# Minibinder design review: a Dreissena polymorpha RING-type domain-containing protein

Target, from a RING-type domain-containing protein of Dreissena polymorpha: MTKEGREVCTKMVSCIQKAPSYQREASEHLVNDQERYFNEEWSKRERLLKEQHELETERIISQLQFEKEQALDLQRRKLIEEKEEAIRALKTCTICCDEEKNSSLTRCGHTFCENCCLMMFDGDCAMCRADVTGWVRMLLTN

Starting minibinder: SNETPAEKRARLRREIARLLAILDDLFDQAARVPDDSPESNRLAHQILSYGFQALAAMRELAATP

Predicted structure:
């Protein structure tokens, strides 16, 4: 309605100015007062829409920043889990994939669980093919 | 007296539409007549009468909750 009110006022002034013998001075004053009212209402509407736009933009940016922080935290946790799994794999016997490496072959130094060392006894190391003549159980601290 | 705000807004919108249609016809007529003629003076009077009615209705619509 504000736009329509401004348009009506503009056209009314134009018509009054084309009819100078009409008592236009008082009429133009009244129409100019109405035009001022609708111009002020138009400006208020523009400010409100701009403020609404700015608030919505801030809301979207805040939401995107929150989502970014969540994604980075998830990625960080995932990398920590992968590191911990890799460390566990380094500590796990490569033969049985079940028991912890707790024994070292005396000749080559490769490490396995005690049971796998026993199974390789009098044979050769699964990693380097050196003769397996014995093993020692290790004391490990993490 | 029994009119809800929504009914009042609807009534005012219909009245404004009617008045704007009348004004558009009057503006078209005014564009076709010679400046500073008896017809131009009569049209200016009619335009002011209907124009203030439309502007008042628009202000009342804006003031309706």
């Amino acid at each position: 309605m504000t736009k329509e009110g401004r348009e009506v006022c503009t056209k009314m002034v134009s018509c009054i100015q084309k009819a100078p013998s009409y008592q236009r001075e008082a009429s133009e004053h009244l129409v100019n007062d109405q035009e001022r009212y609708f111009n002020e209402e138009w400006s208020k509407r523009e400010r409100l829409l701009k403020e609404q736009h700015e608030l919505e933009t801030e809301r979207i940016i805040s939401q995107l920043q929150f989502e970014k922080e969540q994604a980075l935290d998830l990625q960080r946790r995932k990398l920590i889990e992968e590191k911990e799994e890799a460390i566990r794999a380094l500590k796990t016997c490569t033969i049985c994939c079940d028991e912890e490496k707790n024994s070292s072959l005396t000749r080559c130094g490769h490490t396995f669980c005690e049971n796998c060392c026993l199974m390789m006894f009098d044979g050769d190391c699964a990693m380097c093919r050196a003769d397996v003549t014995g093993w020692v159980r290790m004391l490990l601290t993490n | 007296s029994n009119e809800t705000p929504a009914e009042k807004r609807a009534r005012l919108r219909r009245e404004i539409a009617r008045l704007l249609a009348i004004l558009d016809d009057l503006f078209d007529q005014a564009a076709r007549v010679p400046d500073d003629s008896p017809e131009s003076n009569r049209l200016a009077h009619q335009i002011l009468s209907y124009g203030f009615q439309a502007l008042a209705a628009m202000r009342e619509l804006a003031a309706t909750p």

All structures and binding changes here are computed predictions, not measurements.

Mutant 1. With Ala30→Asn + Asn41→His, the binder is predicted to bind more avidly than the starting design. In its first helix, Asn30 gains a backbone hydrogen bond to target Lys18; in its second, His41 trades a hydrogen bond to target Ser21 for packing against Pro20. Binder Asp35 gains a salt bridge to Lys18, while Asp36 loses its backbone bond there. Both mutations carry forward, their separate effects unknown.

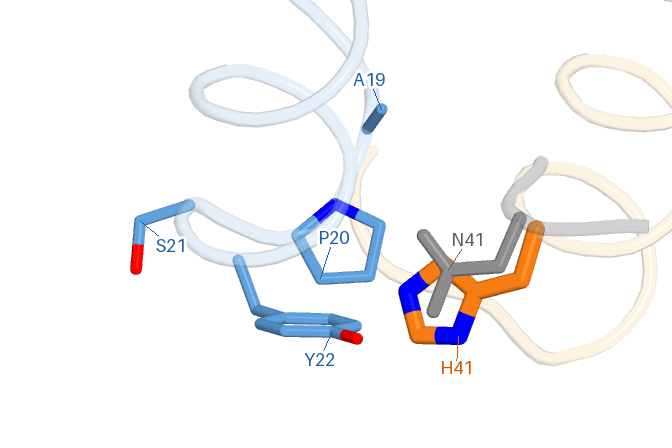
Asn41→His near target Pro20 and Ser21, with the old side chain gray, the new one orange and target residues blue. Here and below, any dashes link polar atoms that lie close in one sampled model; the text follows the consensus of the predictions, so the two can differ.

Mutant 2. Should Gly51→Gln + Phe52→Ala + Arg59→Ile be made, predicted recognition deteriorates sharply. Phe52 normally lies against target Met12, Leu30, Val31 and Gln34, and the mutant cannot be placed reliably. Alanine may leave this largely hydrophobic patch uncovered, though any of the three mutations could be responsible.

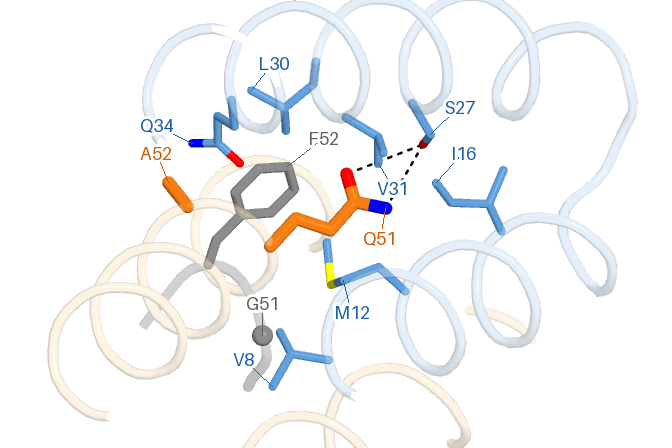
Phe52→Ala + Gly51→Gln near target Val8, Met12, Leu30 and Val31.

Mutant 3. Leu55→His, set against the best design so far, is predicted to bind far worse. Leucine nestles among target Gly5, Val8, Cys9, Gln34 and Phe38. No dependable complex emerges with histidine, suggesting that this design cannot accommodate the polar ring there.

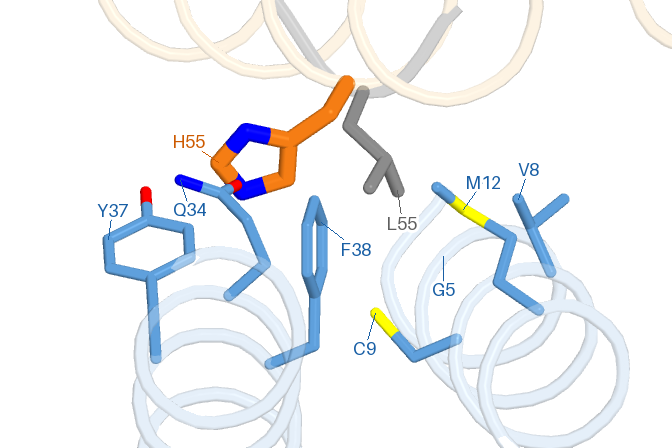
Leu55→His laid onto the earlier design's pose, near target Gly5, Gln34 and Phe38.

Mutant 4. Of the best design so far and the Ile16→Lys + Val33→Asp mutant, the former is by far the better predicted binder. Ile16 rests on target Met1, and loop residue Val33 grazes target Lys18. Charges may suit these sites poorly, but the mutant's placement is too uncertain to tell.

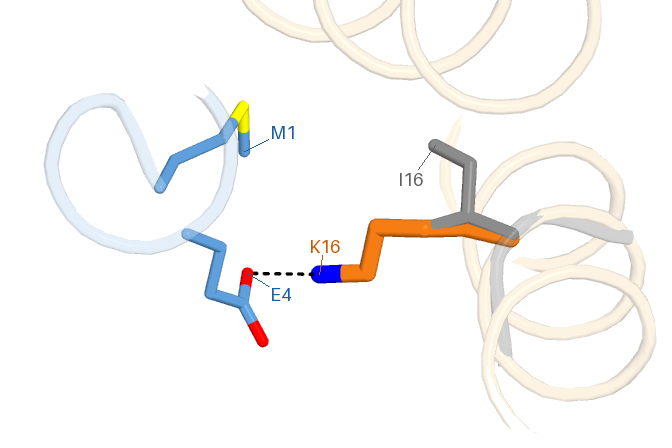
Ile16→Lys beside target Met1 and Glu4.

Mutant 5. Leu55→Phe + Met58→Val is expected to be highly detrimental to binding. Both original side chains meet target Gly5 and Phe38, and the mutant has no trustworthy fit. Phenylalanine may crowd this surface, or the shorter valine may fail to reach it.

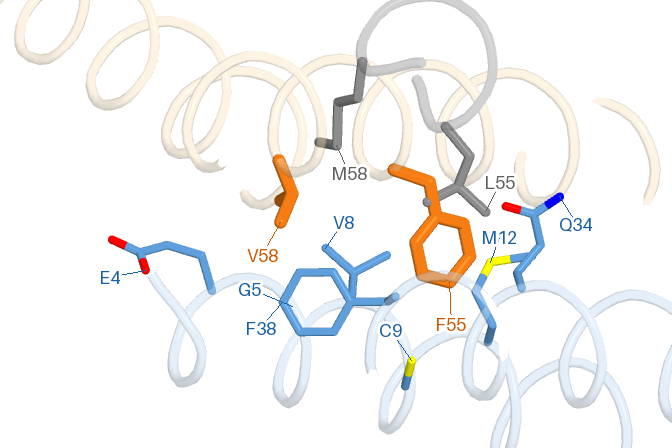
Leu55→Phe + Met58→Val near target Glu4, Gly5 and Phe38.

Mutant 6. With the best design so far as the baseline, His45→Asp + Leu55→Phe lowers predicted affinity. His45 only brushes target Gln23, making the well-packed position 55 the likelier cause, although the new contacts are unresolved.

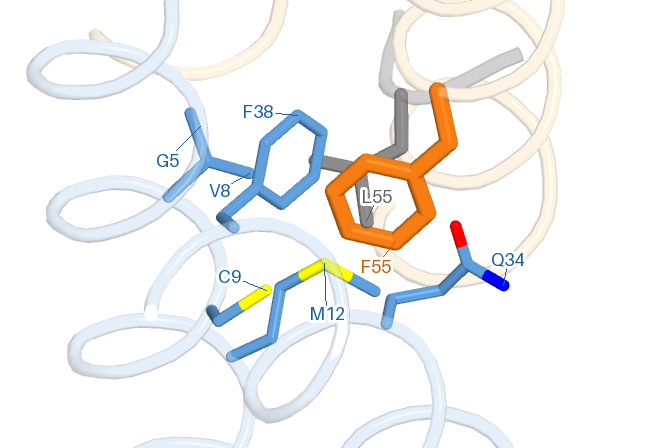
Leu55→Phe among target Val8, Cys9 and Phe38.

Mutant 7. With Gly51→Gln, the binder is expected to bind much less avidly. Glycine sits just within reach of target Val8 and Met12, and glutamine yields no convincing complex. Having no side chain here probably lets the binder's second helix approach closely.

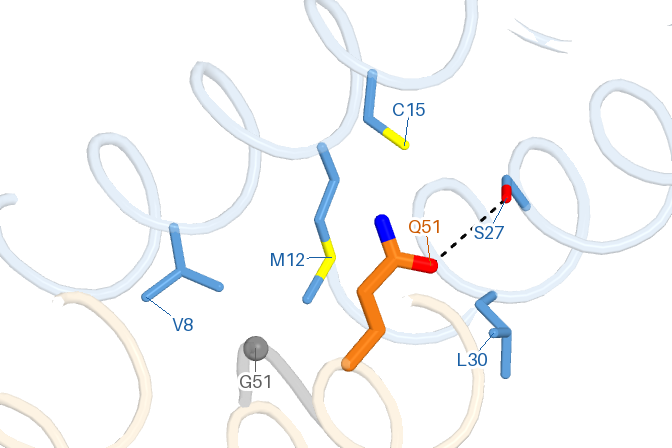
Gly51→Gln facing target Val8, Met12 and Cys15.

Mutant 8. Should Phe27→Tyr + Asp35→Tyr + Met58→Arg be made, modelled recognition deteriorates. Phe27 contacts target Lys11, Asp35 pairs with Lys18, and Met58 covers Glu4, Gly5 and Phe38. Tyrosine cannot keep the salt bridge, but without a reliable structure or single mutants the cause stays open.

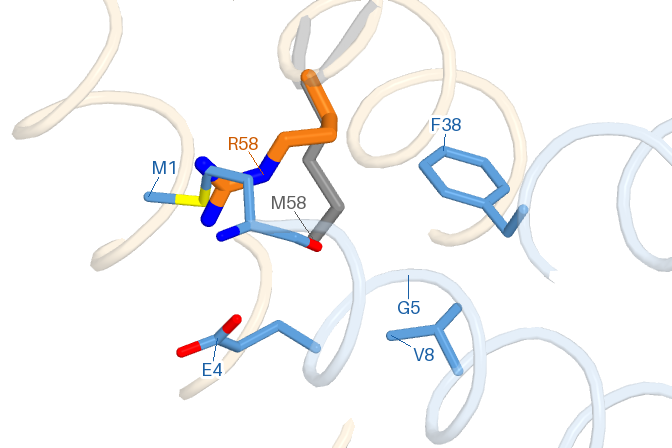
Met58→Arg laid onto the earlier design's pose, near target Glu4, Gly5 and Phe38.

Mutant 9. Gly51→Leu comes out far worse in predicted binding than the best design so far. No clear arrangement against target Val8 and Met12 remains. Hydrophobic leucine fails as polar glutamine does, which points to size as the problem.

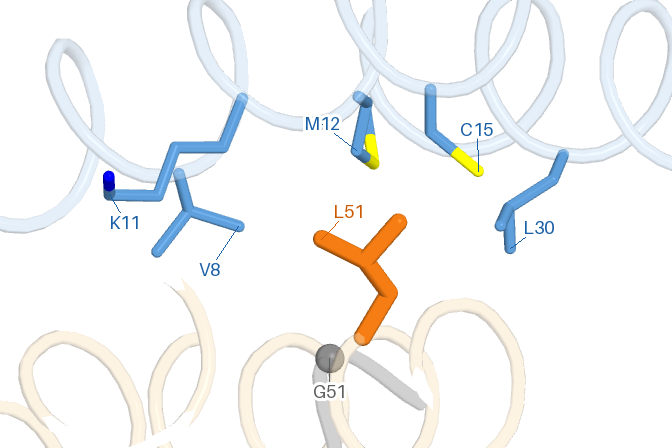
Gly51→Leu facing target Val8, Lys11 and Met12.

Mutant 10. Between the Arg59→Ala mutant and the best design so far, the prediction strongly favors the latter. Arginine leans on target Tyr37 and Phe38. The mutant's position is uncertain, but alanine is presumably too short to cover those rings.

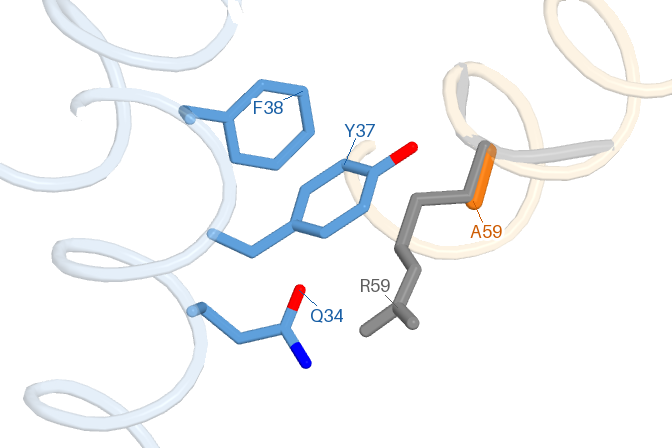
Arg59→Ala laid onto the earlier design's pose, near target Tyr37 and Phe38.

Mutant 11. Gly51→Glu is predicted to harm binding severely. Glutamate also leaves no credible fit beside target Val8 and Met12. Polar, hydrophobic and acidic replacements all fare alike, consistent with a lack of room.

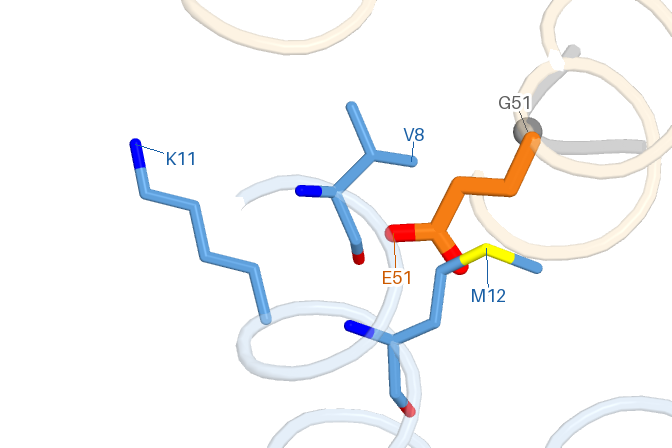
Gly51→Glu laid onto the earlier design's pose, near target Val8, Lys11 and Met12.

Mutant 12. Relative to the best design so far, Ala31→Arg + Leu55→Phe greatly lowers computed affinity. Ala31 skims target Lys18, which could repel arginine, though the new contacts cannot be established. Every mutant containing Phe55 loses ground, yet none tests it alone.

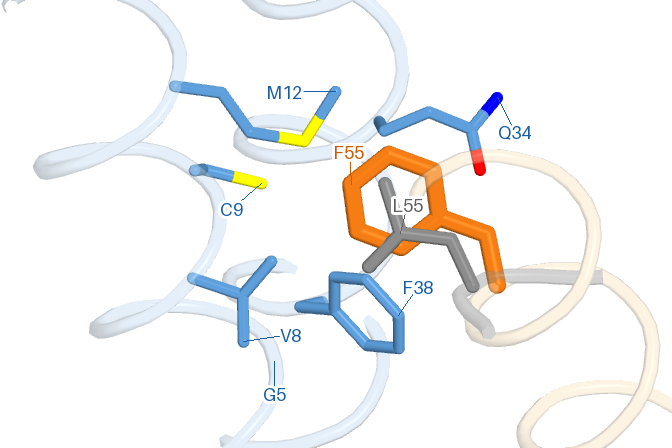
Leu55→Phe near target Gly5, Met12 and Gln34.

Mutant 13. With Arg59→Leu, the binder is predicted to bind more avidly. Where arginine meets target Tyr37 and Phe38, leucine engages Phe38, Glu41, Trp42 and Arg45. Together with the alanine result, this suggests that nonpolar bulk matters more here than positive charge. Elsewhere, binder Ala31 and Asp36 gain backbone bonds to Lys18, Ile16 and Leu61 leave target Met1, and Leu55 leaves Gln34. Leu59 is kept.

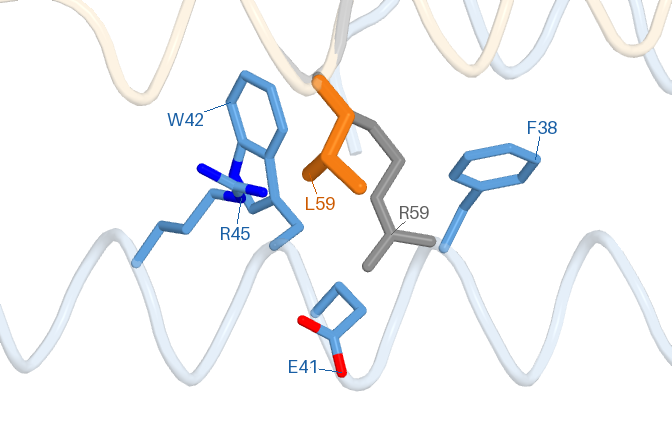
Arg59→Leu, with the earlier binder laid onto the mutant's pose, near target Phe38, Glu41, Trp42 and Arg45.

Mutant 14. Should Asn30→Arg + Ala31→Asp + Phe52→Gln be made, recognition is expected to deteriorate markedly. The backbones of Asn30 and Ala31 hold target Lys18, while Phe52 covers the patch around target Leu30. Either site could be disturbed; the mutant gives no firm structure to distinguish them.

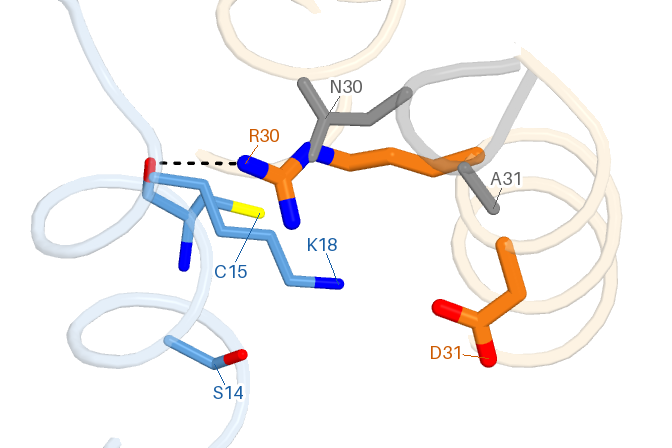
Asn30→Arg + Ala31→Asp near target Ser14, Cys15 and Lys18.

Mutant 15. Leu23→His + Leu55→Lys, compared with the best design so far, is computed to bind far worse. Leu23 has only glancing contact with target Val8, whereas Leu55 sits against Gly5, Cys9 and Phe38. Burying lysine's charge there is plausibly costly, though the mutant's geometry is unsettled.

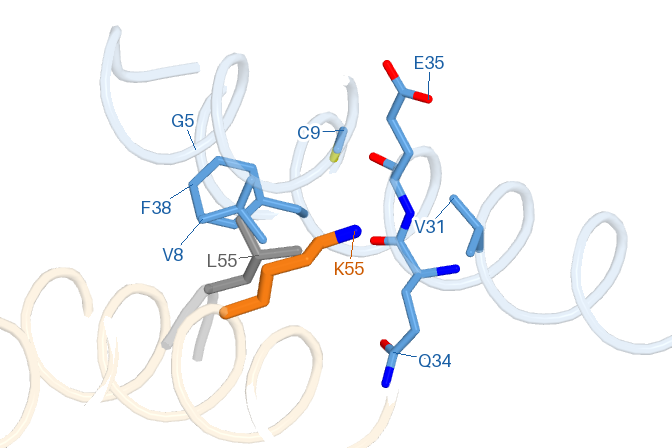
Leu55→Lys near target Gly5, Cys9 and Phe38.

Mutant 16. Of the best design so far and its Leu55→His mutant, the better predicted binder is the mutant. Leucine offers only packing; histidine hydrogen-bonds to target Gln34 and the Gly5 backbone while touching Val8 and Phe38. Binder Asp24 also gains a salt bridge to target Lys11. His55 is kept. This design differs from mutant 3 only by Leu59, which may seat the helix so that histidine finds its polar partners.

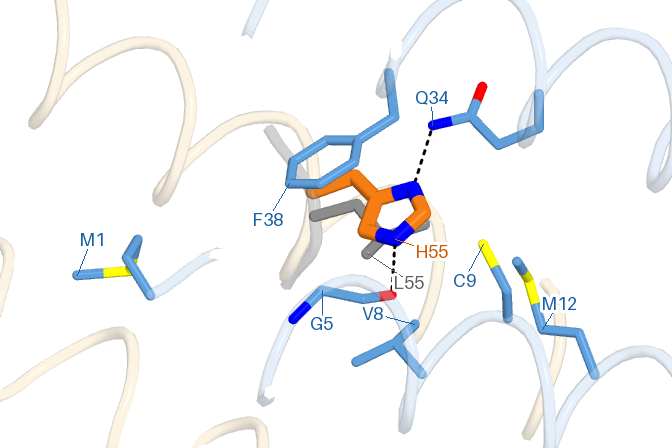
Leu55→His among target Gly5, Val8, Gln34 and Phe38.

Mutant 17. Phe52→Tyr + His55→Lys is expected to be very damaging to binding. Flexible lysine may not reproduce histidine's bonds to target Gly5 and Gln34, and tyrosine adds a hydroxyl near target Met12 and Leu30. No reliable complex is available to check either idea.

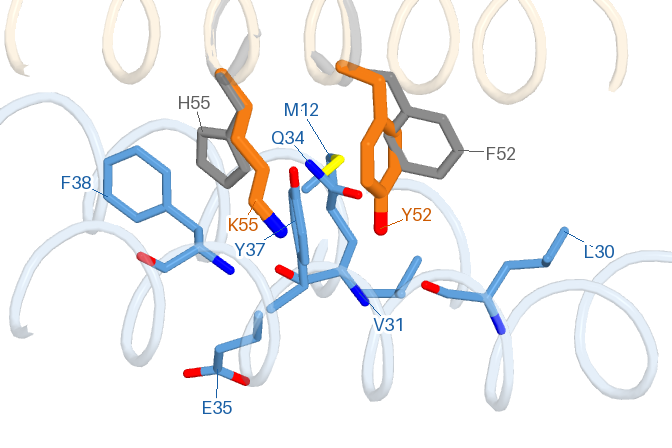
His55→Lys + Phe52→Tyr laid onto the earlier design's pose, near target Leu30, Gln34 and Phe38.

Mutant 18. Against the best design so far, Phe27→Val + Ala44→Leu + Phe52→Met raises predicted affinity. Position 27 shifts from target Lys11 and Ser14 to Cys15. Leu44 extends alanine's Cys15 contact to target Ile16, Ala19 and Gln23, while Met52 retains Leu30 and Gln34 but gives up Met12. Fuller packing around Cys15 may outweigh the loss of binder Asn30's bond to Lys18. All three are kept, and none can be credited alone.

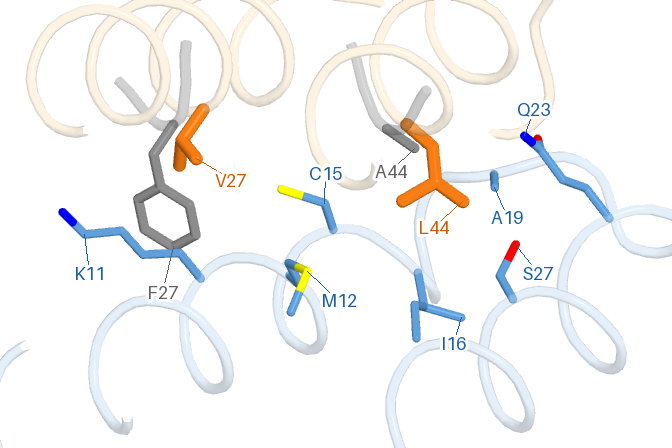
Ala44→Leu + Phe27→Val near target Cys15, Ile16, Ala19 and Gln23.

The best design overall is mutant 18, predicted to bind far better than the start. It carries Phe27→Val + Ala30→Asn + Asn41→His + Ala44→Leu + Phe52→Met + Leu55→His + Arg59→Leu.

Final sequence: SNETPAEKRARLRREIARLLAILDDLVDQNARVPDDSPESHRLLHQILSYGMQAHAAMLELAATP

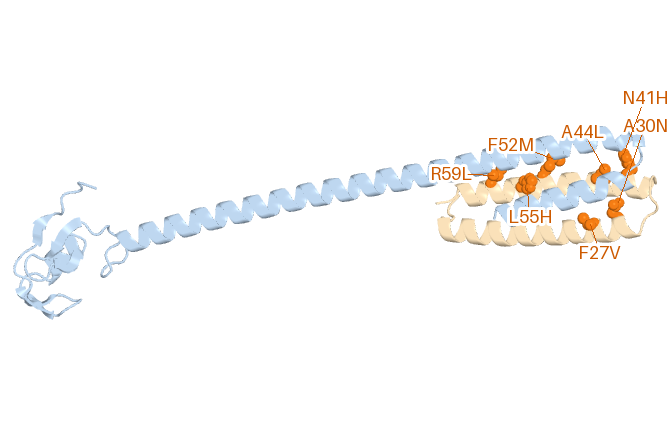
The final complex, with the target pale blue, the binder pale orange and side chains that differ from the start as orange spheres.

The predictions favor a closely seated second helix with a mostly hydrophobic face: Leu44, Ile47 and Leu48 over the target's Met12 and Cys15 region, Met52 against Leu30, Met58 against Phe38, and Leu59 against Tyr37, Phe38 and Trp42. Position 51 is best left as glycine. At position 55, hydrogen-bonding histidine is preferred alongside Leu59, but leucine is preferred alongside Arg59.

Around this core, the favored binder places Val27 and Asn30 on target Cys15, His41 by Pro20 and Gln23, and acidic Asp24 and Asp35 opposite Lys11 and Lys18. The predictions argue most clearly against bulk at position 51 and truncation to alanine at 59. Phenylalanine or lysine at 55, and alanine or polar replacements at 52, also look unfavorable, though that evidence comes only from combined mutations.